Designing a minibinder against methionyl-tRNA formyltransferase

Methionyl-tRNA formyltransferase, here from Heliobacterium modesticaldum, formylates the methionine on the initiator tRNA of bacterial protein synthesis. The site in question consists mostly of loops, with some helix and strand, and mixes charged and nonpolar side chains.

The target sequence: MRLVFMGTPDFAVPTLEAIVAAGHEVALVVTRPDRPRGRGQKPQPSPVKEAALRLGLPVDHPACLDNEFVQKLKDLGVEAGVVVAFGRILPPRLLDAFPQRWINVHASLLPKYRGAAPIHRAVIDGEKETGITTMLMSEGLDEGDMLLKRSLAIGPDDTTGQVHDALAELGARLLVETLAAMEAGRLQPQPQDGSQASYAPMLARADEQVDWSAPAEAVHNRVRGMNPWPGAFTMDEGKILKILRGRLRHEGLPLPDPTGSAAHPGEILQIVGDEVAVATGAGVYWLSEVRPAGGKTMTAGAYARGRRIGPGFRFG

The starting minibinder, 66 residues long: MRRYYYFDGYEKERRGDEIEYTATFRDDDDDEPVTGTEYADADTDDDVNERAFLYYVFQYLYFDLN

Predicted starting complex, target first:
């Protein structure tokens, strides 16, 4: 099949590679322009542009998805479009030029987790599974008819980064299957049941802060859900402390009473080697890796020793 | 040193037929901001444009910047 591919970040790269490996012809790769970003604001190519150049594919960065761009795709003989984490709305003039031919790879089991942050939100919410949905693009964000789905288990200690990488590979395979079904005329688009929809809004700064009054399991889901990025945090006397890793259980050790008459949420209960037990609203969360403001990643135990804090100290 | 950028707001400015959105991102350990820019059609409703822009902001922050 002769395709246009639209995508930008690392998440989209496995899908571009899989399309080429499956023998499809990618007539054009569309990605964001090389715009100033990062420190120093130097132009940088996107991961998709880098992959396209390695694969010997033509690249474009149209400022506007206008009628001239639509005509360019027609002149190239494009039959369908694949969109993965592209970050731009496709206007009606583009969607209608190739009706029922715009396939998006979404990192949730739609209609659950529509929106910008489906991977983070599934992990933070403690979901036991997630997946990939391929769908037809529509004017509404993540509301188009579903084509194929495939689930992926989320383990109790999986991080968002681990789930992200697994979903990128699963999405690549499912998209190739979706294209094969399209070529065979076997796609049966299924409308989403909007009454079953849930939303995965963009992460805000407040979402990154640990709520010690929550149960320990919810604290764990936030810590692992923000790993490796953006990093959950707490406050140590007004200064940011990133909490990069922790765990619910400290096998073989007596636990302090996490809800004893004196324990407050966020209070250090015990320090055992490299780990620090912290009281929550229900249960104990053990910190193992932290990063203080202006410092390097270190064990929670080393941090507590260097700060000279221990049982009775309260993170806030 | 590993960076942990977060979104610190945006500005918009009409530029003819387009609206220029400029997002600011910051790292807790560094006061120098990083910016990202995207354009929207000035004829599209503001709330539609803002939702699309916040989708772009998350994609840029999560997949590109970090």
């Amino acid at each position: 099949m002769r395709l246009v591919f639209m995508g930008t970040p690392d998440f989209a790269v496995p899908t571009l590679e899989a399309i080429v490996a499956a023998g499809h012809e990618v007539a054009l790769v569309v990605t964001r322009p090389d715009r100033p970003r990062g420190r120093g604001q130097k132009p940088q190519p996107s991961p998709v542009k880098e992959a396209a150049l390695r694969l010997g594919l033509p690249v474009d960065h149209p400022a506007c998805l206008d009628n001239e761009f639509v005509q360019k795709l027609k002149d190239l003989g494009v039959e369908a479009g694949v969109v993965v984490a592209f970050g731009r709305i496709l206007p009606p003039r583009l969607l209608d030029a190739f009706p029922q031919r715009w396939i998006n790879v979404h990192a949730s089991l739609l209609p659950k987790y529509r929106g910008a942050a489906p991977i983070h939100r599934a992990v933070i919410d403690g979901e036991k599974e997630t997946g990939i949905t391929t769908m037809l693009m529509s004017e509404g964000l993540d509301e188009g008819d579903m084509l194929l789905k495939r689930s992926l288990a989320i383990g109790p200690d999986d991080t968002t980064g681990q789930v992200h990488d697994a979903l990128a590979e699963l999405g690549a395979r499912l998209l190739v299957e979706t294209l094969a079904a399209m070529e065979a005329g076997r796609l049966q688009p299924q409308p989403q049941d909007g009454s079953q929809a849930s939303y995965a809004p963009m992460l805000a700064r407040a979402d990154e802060q640990v709520d010690w009054s929550a149960p320990a399991e919810a604290v764990h889901n936030r810590v692992r859900g923000m790993n490796p990025w953006p990093g959950a945090f707490t406050m140590d006397e007004g200064k940011i402390l990133k909490i990069l890793r922790g765990r619910l259980r400290h096998e073989g050790l007596p636990l302090p009473d996490p809800t004893g008459s004196a324990a407050h949420p966020g209070e250090i209960l015990q320090i055992v080697g490299d780990e620090v037990a912290v009281a929550t609203g229900a249960g104990v969360y053990w910190l193992s890796e932290v990063r203080p403001a202006g410092g390097k990643t270190m064990t929670a135990g080393a941090y507590a020793r260097g700060r000279r804090i221990g049982p009775g100290f309260r993170f806030g | 040193m590993r960076r942990y950028y977060y979104f610190d707001g945006y500005e918009k400015e009409r530029r003819g037929d387009e609206i220029e959105y400029t997002a600011t991102f910051r790292d807790d350990d560094d006061d120098e901001p990083v910016t990202g820019t995207e354009y929207a059609d000035a004829d599209t409703d503001d709330d539609v444009n803002e939702r699309a822009f916040l989708y772009y902001v998350f994609q840029y922050l999560y997949f590109d910047l970090n």

All structures and binding effects here are model predictions, and experiments might show otherwise. Each design makes substitutions in the current lead, the best binder so far.

The first design makes F58->Y in the binder's helix. With it in place, the binder is predicted to outbind the starting design by a wide margin. Both rings lie against the target's A116, A117, H120 and M202, but tyrosine gives up a contact with target L203 and hydrogen bonds to H120. Gaining a polar anchor while keeping most of the packing probably explains the benefit. This becomes the current lead.

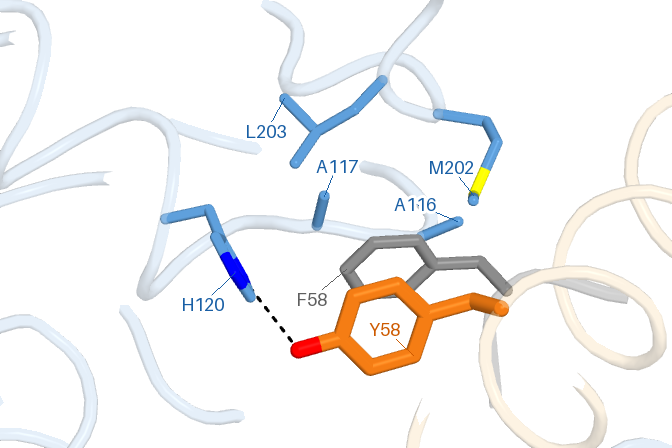
F58->Y beside target A116, H120 and M202, with the old side chain gray, the new one orange and target residues blue. Each close-up shows one of several predicted models, with close polar atoms joined by dashes; the text counts only contacts that most of the models share.

Next come Y4->K in a loop and Y58->W and Q59->E in the helix. With these in place, the target is engaged far worse in the model, and they are dropped. In the current lead, Y4 rests on target W229, K242 and R291, Y58 bonds to target H120, and Q59 bonds to the backbone of target A85. The variant cannot be placed reliably, so there are no new contacts to explain the loss.

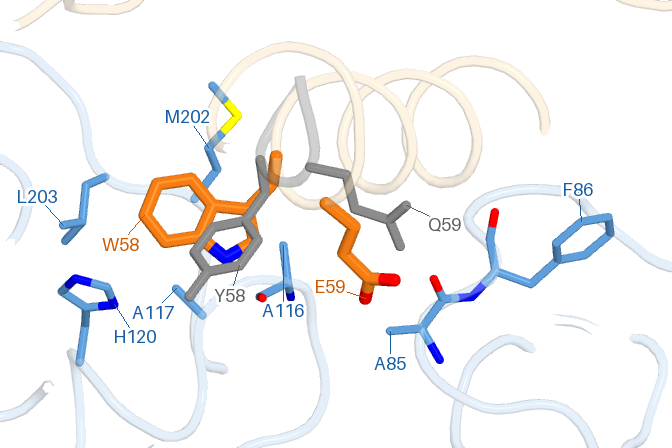
Y58->W and Q59->E, with target A85, H120 and M202.

Here R51->K, in the helix, is examined. Predicted binding is essentially unaffected, and R51 stays. Lysine keeps the contact with target L141 but loses the salt bridge to target E143, suggesting that this bridge contributes little.

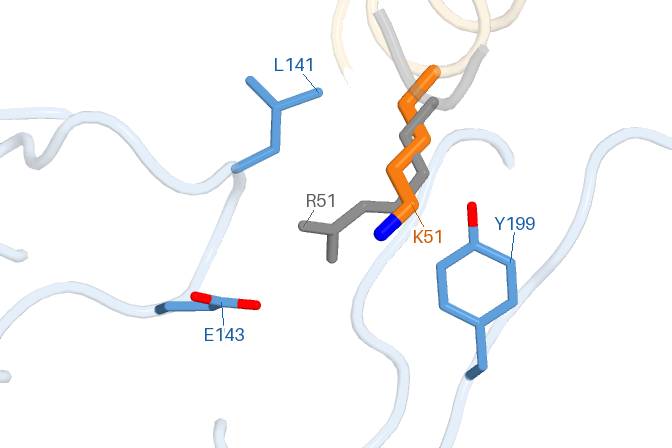
R51->K near target L141 and E143.

Together, the loop substitutions T44->I and N66->Q and the helix substitution Y55->K seem to enhance predicted affinity. I44 reaches target I89, where threonine had no lasting partner. K55 replaces tyrosine's hydrogen bond to target D142 with a salt bridge, and Q66 adds a hydrogen bond to target W229. Each is a sensible chemical match, though none can be credited alone. All three carry forward.

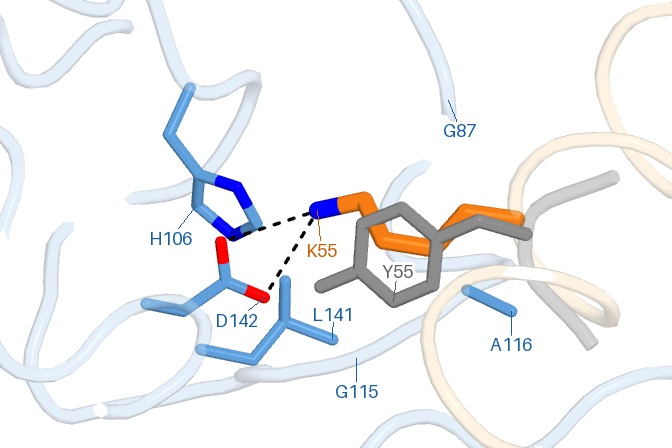
Y55->K among target G115, A116, L141 and D142.

With R3->K, in the binder's opening loop, the computed interface is likely as good as that of the current lead. Arginine sits near the similarly charged target R39, while lysine only grazes target W229. Easing that apparent repulsion brings no clear benefit, so the current lead stands.

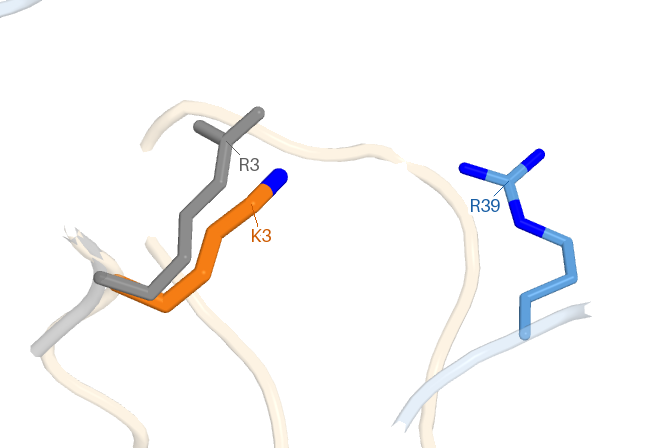
R3->K beside target R39.

Calculations indicate that E38->N in a strand, with R51->K and K55->R in the helix, disfavors complex formation. N38 trades a salt bridge with target R35 for a hydrogen bond to the backbone of target G87. R55 still pairs with target D142 but no longer nestles against G115, A116 and L141, while binder K51 meets that leucine. Since R51->K was neutral earlier, the other two are likelier causes. None is kept.

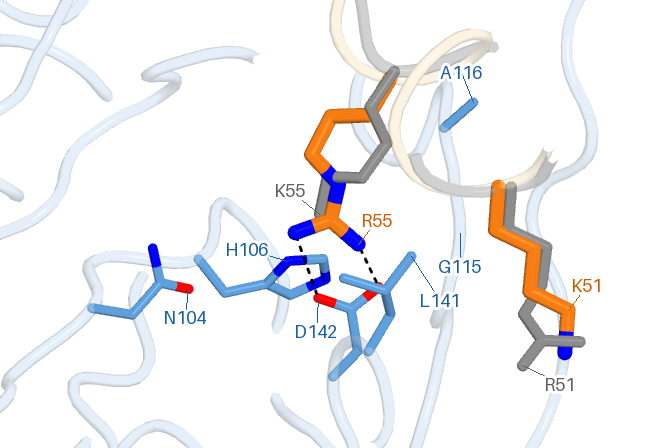
K55->R and R51->K near target A116, L141 and D142.

With R3->K and the helix substitutions V48->L and Q59->N in place, the modelled binder appears to outbind the current lead. L48 offers target I89 a larger nonpolar side chain, and N59 keeps its contact with target P9 while leaving A85. Elsewhere, binder D41 picks up target C64 and L65. K3 again just brushes target W229 and was neutral alone, so the gain probably comes from the helix. All three join the current lead.

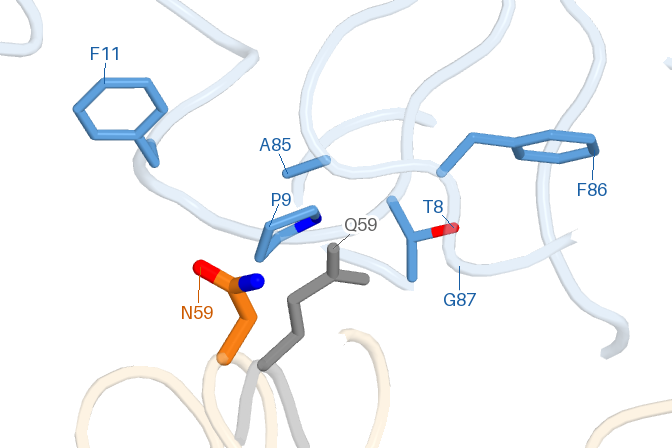
Q59->N near target P9, F11 and A85.

With Y4->N in the opening loop, the target is predicted to be engaged less well. Tyrosine spreads across target W229, K242, L244 and R291. Asparagine hydrogen bonds to target R291 and the P230 backbone, but binder D29 loses its salt bridge to R291. The new bonds apparently cannot replace the broad ring and that charge pair, so Y4 stays.

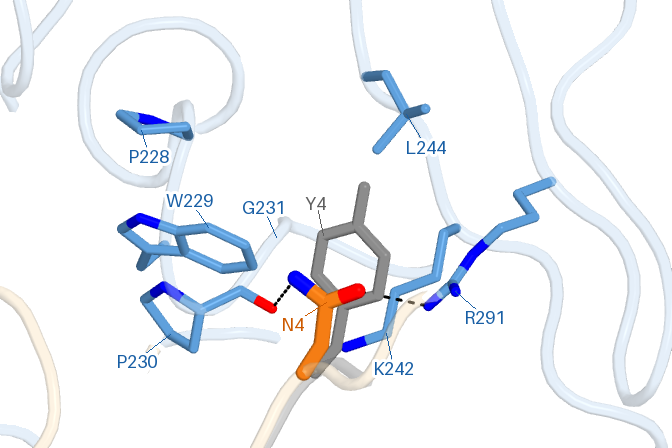
Y4->N among target P230, K242, L244 and R291.

The next design examines D64->E, late in the helix. Computed binding is diminished. Aspartate touches target P9 and P47 and hydrogen bonds to the backbone of target D10, despite their like charges. The longer glutamate forms a salt bridge with target R32 but loses that backbone bond, and binder D41 loses contacts too. Fit may matter more than charge here, and D64 remains.

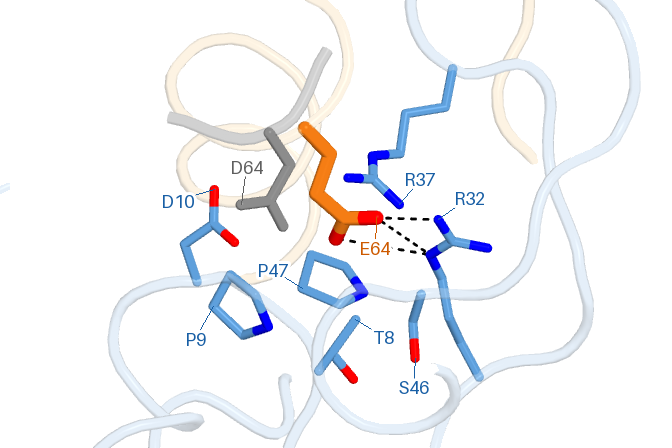
D64->E near target P9, D10, R32 and P47.

Combining E38->Q, L48->D and Y58->H seems to leave predicted affinity intact. Q38 stays against target R88 and adds a bond to the F86 backbone, while D48 still touches target I89. H58, like tyrosine, offers a ring that hydrogen bonds to target H120, which may be why it is tolerated. Gains and losses could also be cancelling. The current lead is unchanged.

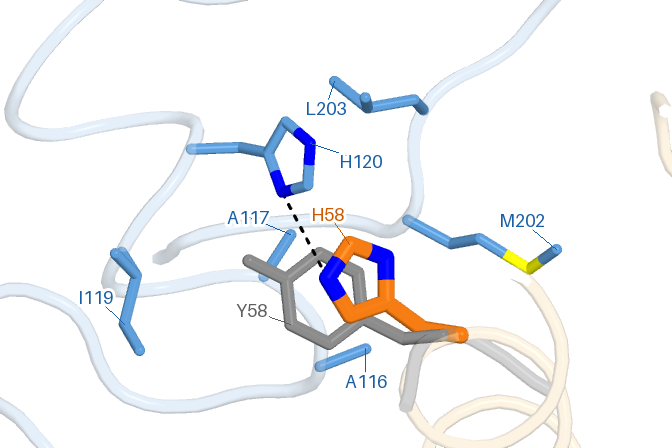
Y58->H beside target A116, H120 and M202.

For the loop substitution D29->R, the computed interface is likely far worse than that of the current lead. Aspartate forms a salt bridge with target R291 and a hydrogen bond to the backbone of target G294. Arginine loses both and puts a positive charge beside R291, a plausible cause of so large a drop. D29 is retained.

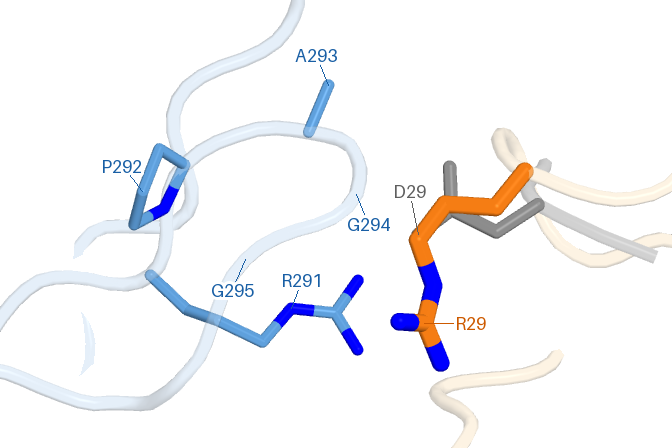
D29->R near target R291, A293 and G294.

Calculations indicate that N59->F, Y60->F and F63->H, all in the helix, together favor complex formation. Where N59 touched only target P9, F59 also reaches F11, A85, P118 and I119, a nonpolar patch well suited to a phenyl ring. Y60 hardly met target R32, whereas F60 settles against T8, P9, R37, S46 and P47. H63 keeps target H164 and exchanges H120 and T160 for W229. Wider packing probably helps, though the individual shares are unknown. This becomes the current lead.

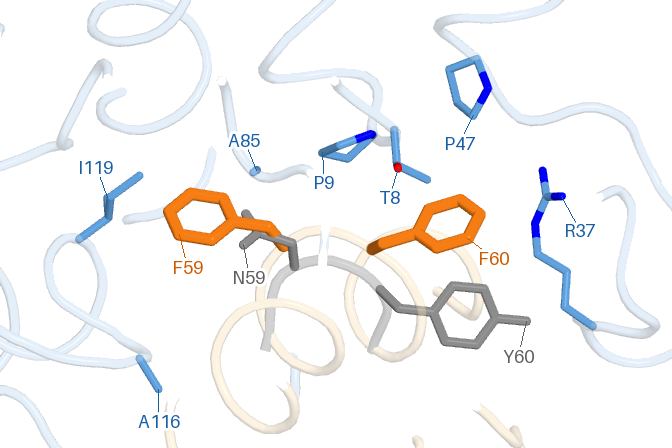
N59->F and Y60->F among target P9, P47, A85 and I119.

With E38->H in the strand and L48->I and L54->M in the helix, the binder is predicted to fall far short of the current lead. I48 and M54 keep their predecessors' target partners, I89 and M202. E38, however, now forms salt bridges with target R32 and R35, and histidine loses both, only skimming G87 and R88. That is the likeliest cause, and the set is discarded.

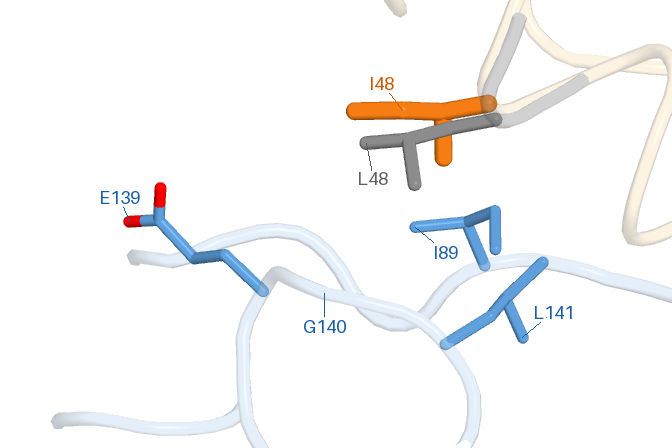
L48->I near target I89 and L141.

With Y6->Q in the first strand, the target is engaged worse in the model. Both side chains lie against target R205, and glutamine even adds a hydrogen bond to it. The contacts alone do not explain the loss, though an aromatic face may suit arginine's flat, charged group better. Y6 stays.

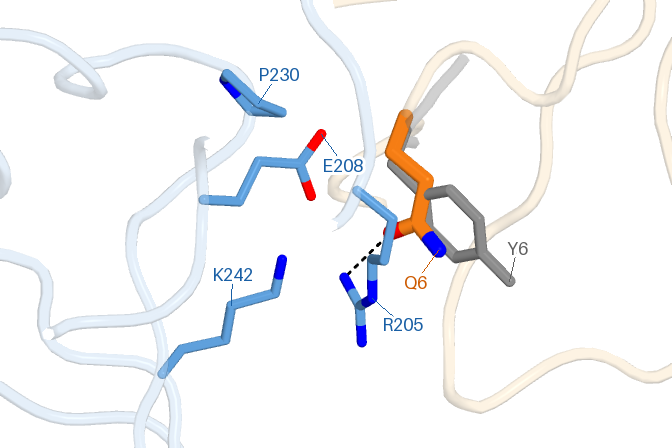
Y6->Q beside target R205 and E208.

Here the strand substitutions F7->W and E38->I are examined with I44->V in a loop. Predicted binding is greatly diminished, and none is kept. W7 still meets target M202, and V44 still meets target I89. I38 cannot pair with target R32 and R35 and scarcely reaches G87. Losing the glutamate again looks costly, although no design changes it alone.

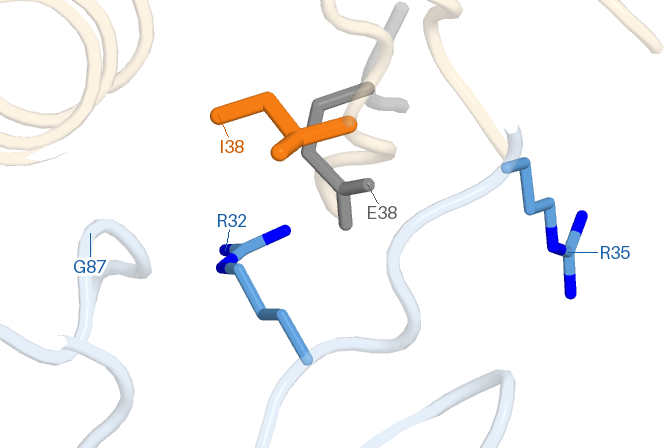
E38->I near target R32, R35 and G87.

The best design overall is the one that introduces N59->F, Y60->F and F63->H. It has a confidently modelled interface and is predicted to bind far better than the start, from which it differs by R3->K, T44->I, V48->L, Y55->K, F58->Y, Q59->F, Y60->F, F63->H and N66->Q.

Its sequence: MRKYYYFDGYEKERRGDEIEYTATFRDDDDDEPVTGTEYADADIDDDLNERAFLKYVYFFLYHDLQ

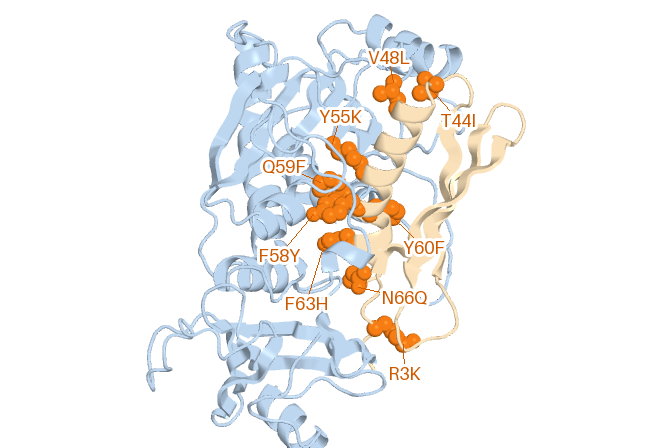
The final complex, with the target pale blue, the binder pale orange and side chains that differ from the start as orange spheres.

The predictions favor a binder helix with rings fitted to the target surface. The clearest case is position 58, where tyrosine both packs and hydrogen bonds to target H120. Support from combined substitutions extends to phenylalanines at 59 and 60 around target P9, lysine at 55 against target D142, and aliphatic side chains at 44 and 48 beside target I89. Around this core, the models favor tyrosines at binder positions 4 and 6, aspartate at 29 facing target R291, the short aspartate at 64, and probably glutamate at 38 for target R32 and R35.

They disfavor a positive charge at 29, small amides in place of the tyrosines at 4 and 6, and combinations that break the salt bridges of E38. A new hydrogen bond or salt bridge is not enough to improve predicted binding when it costs a better existing fit.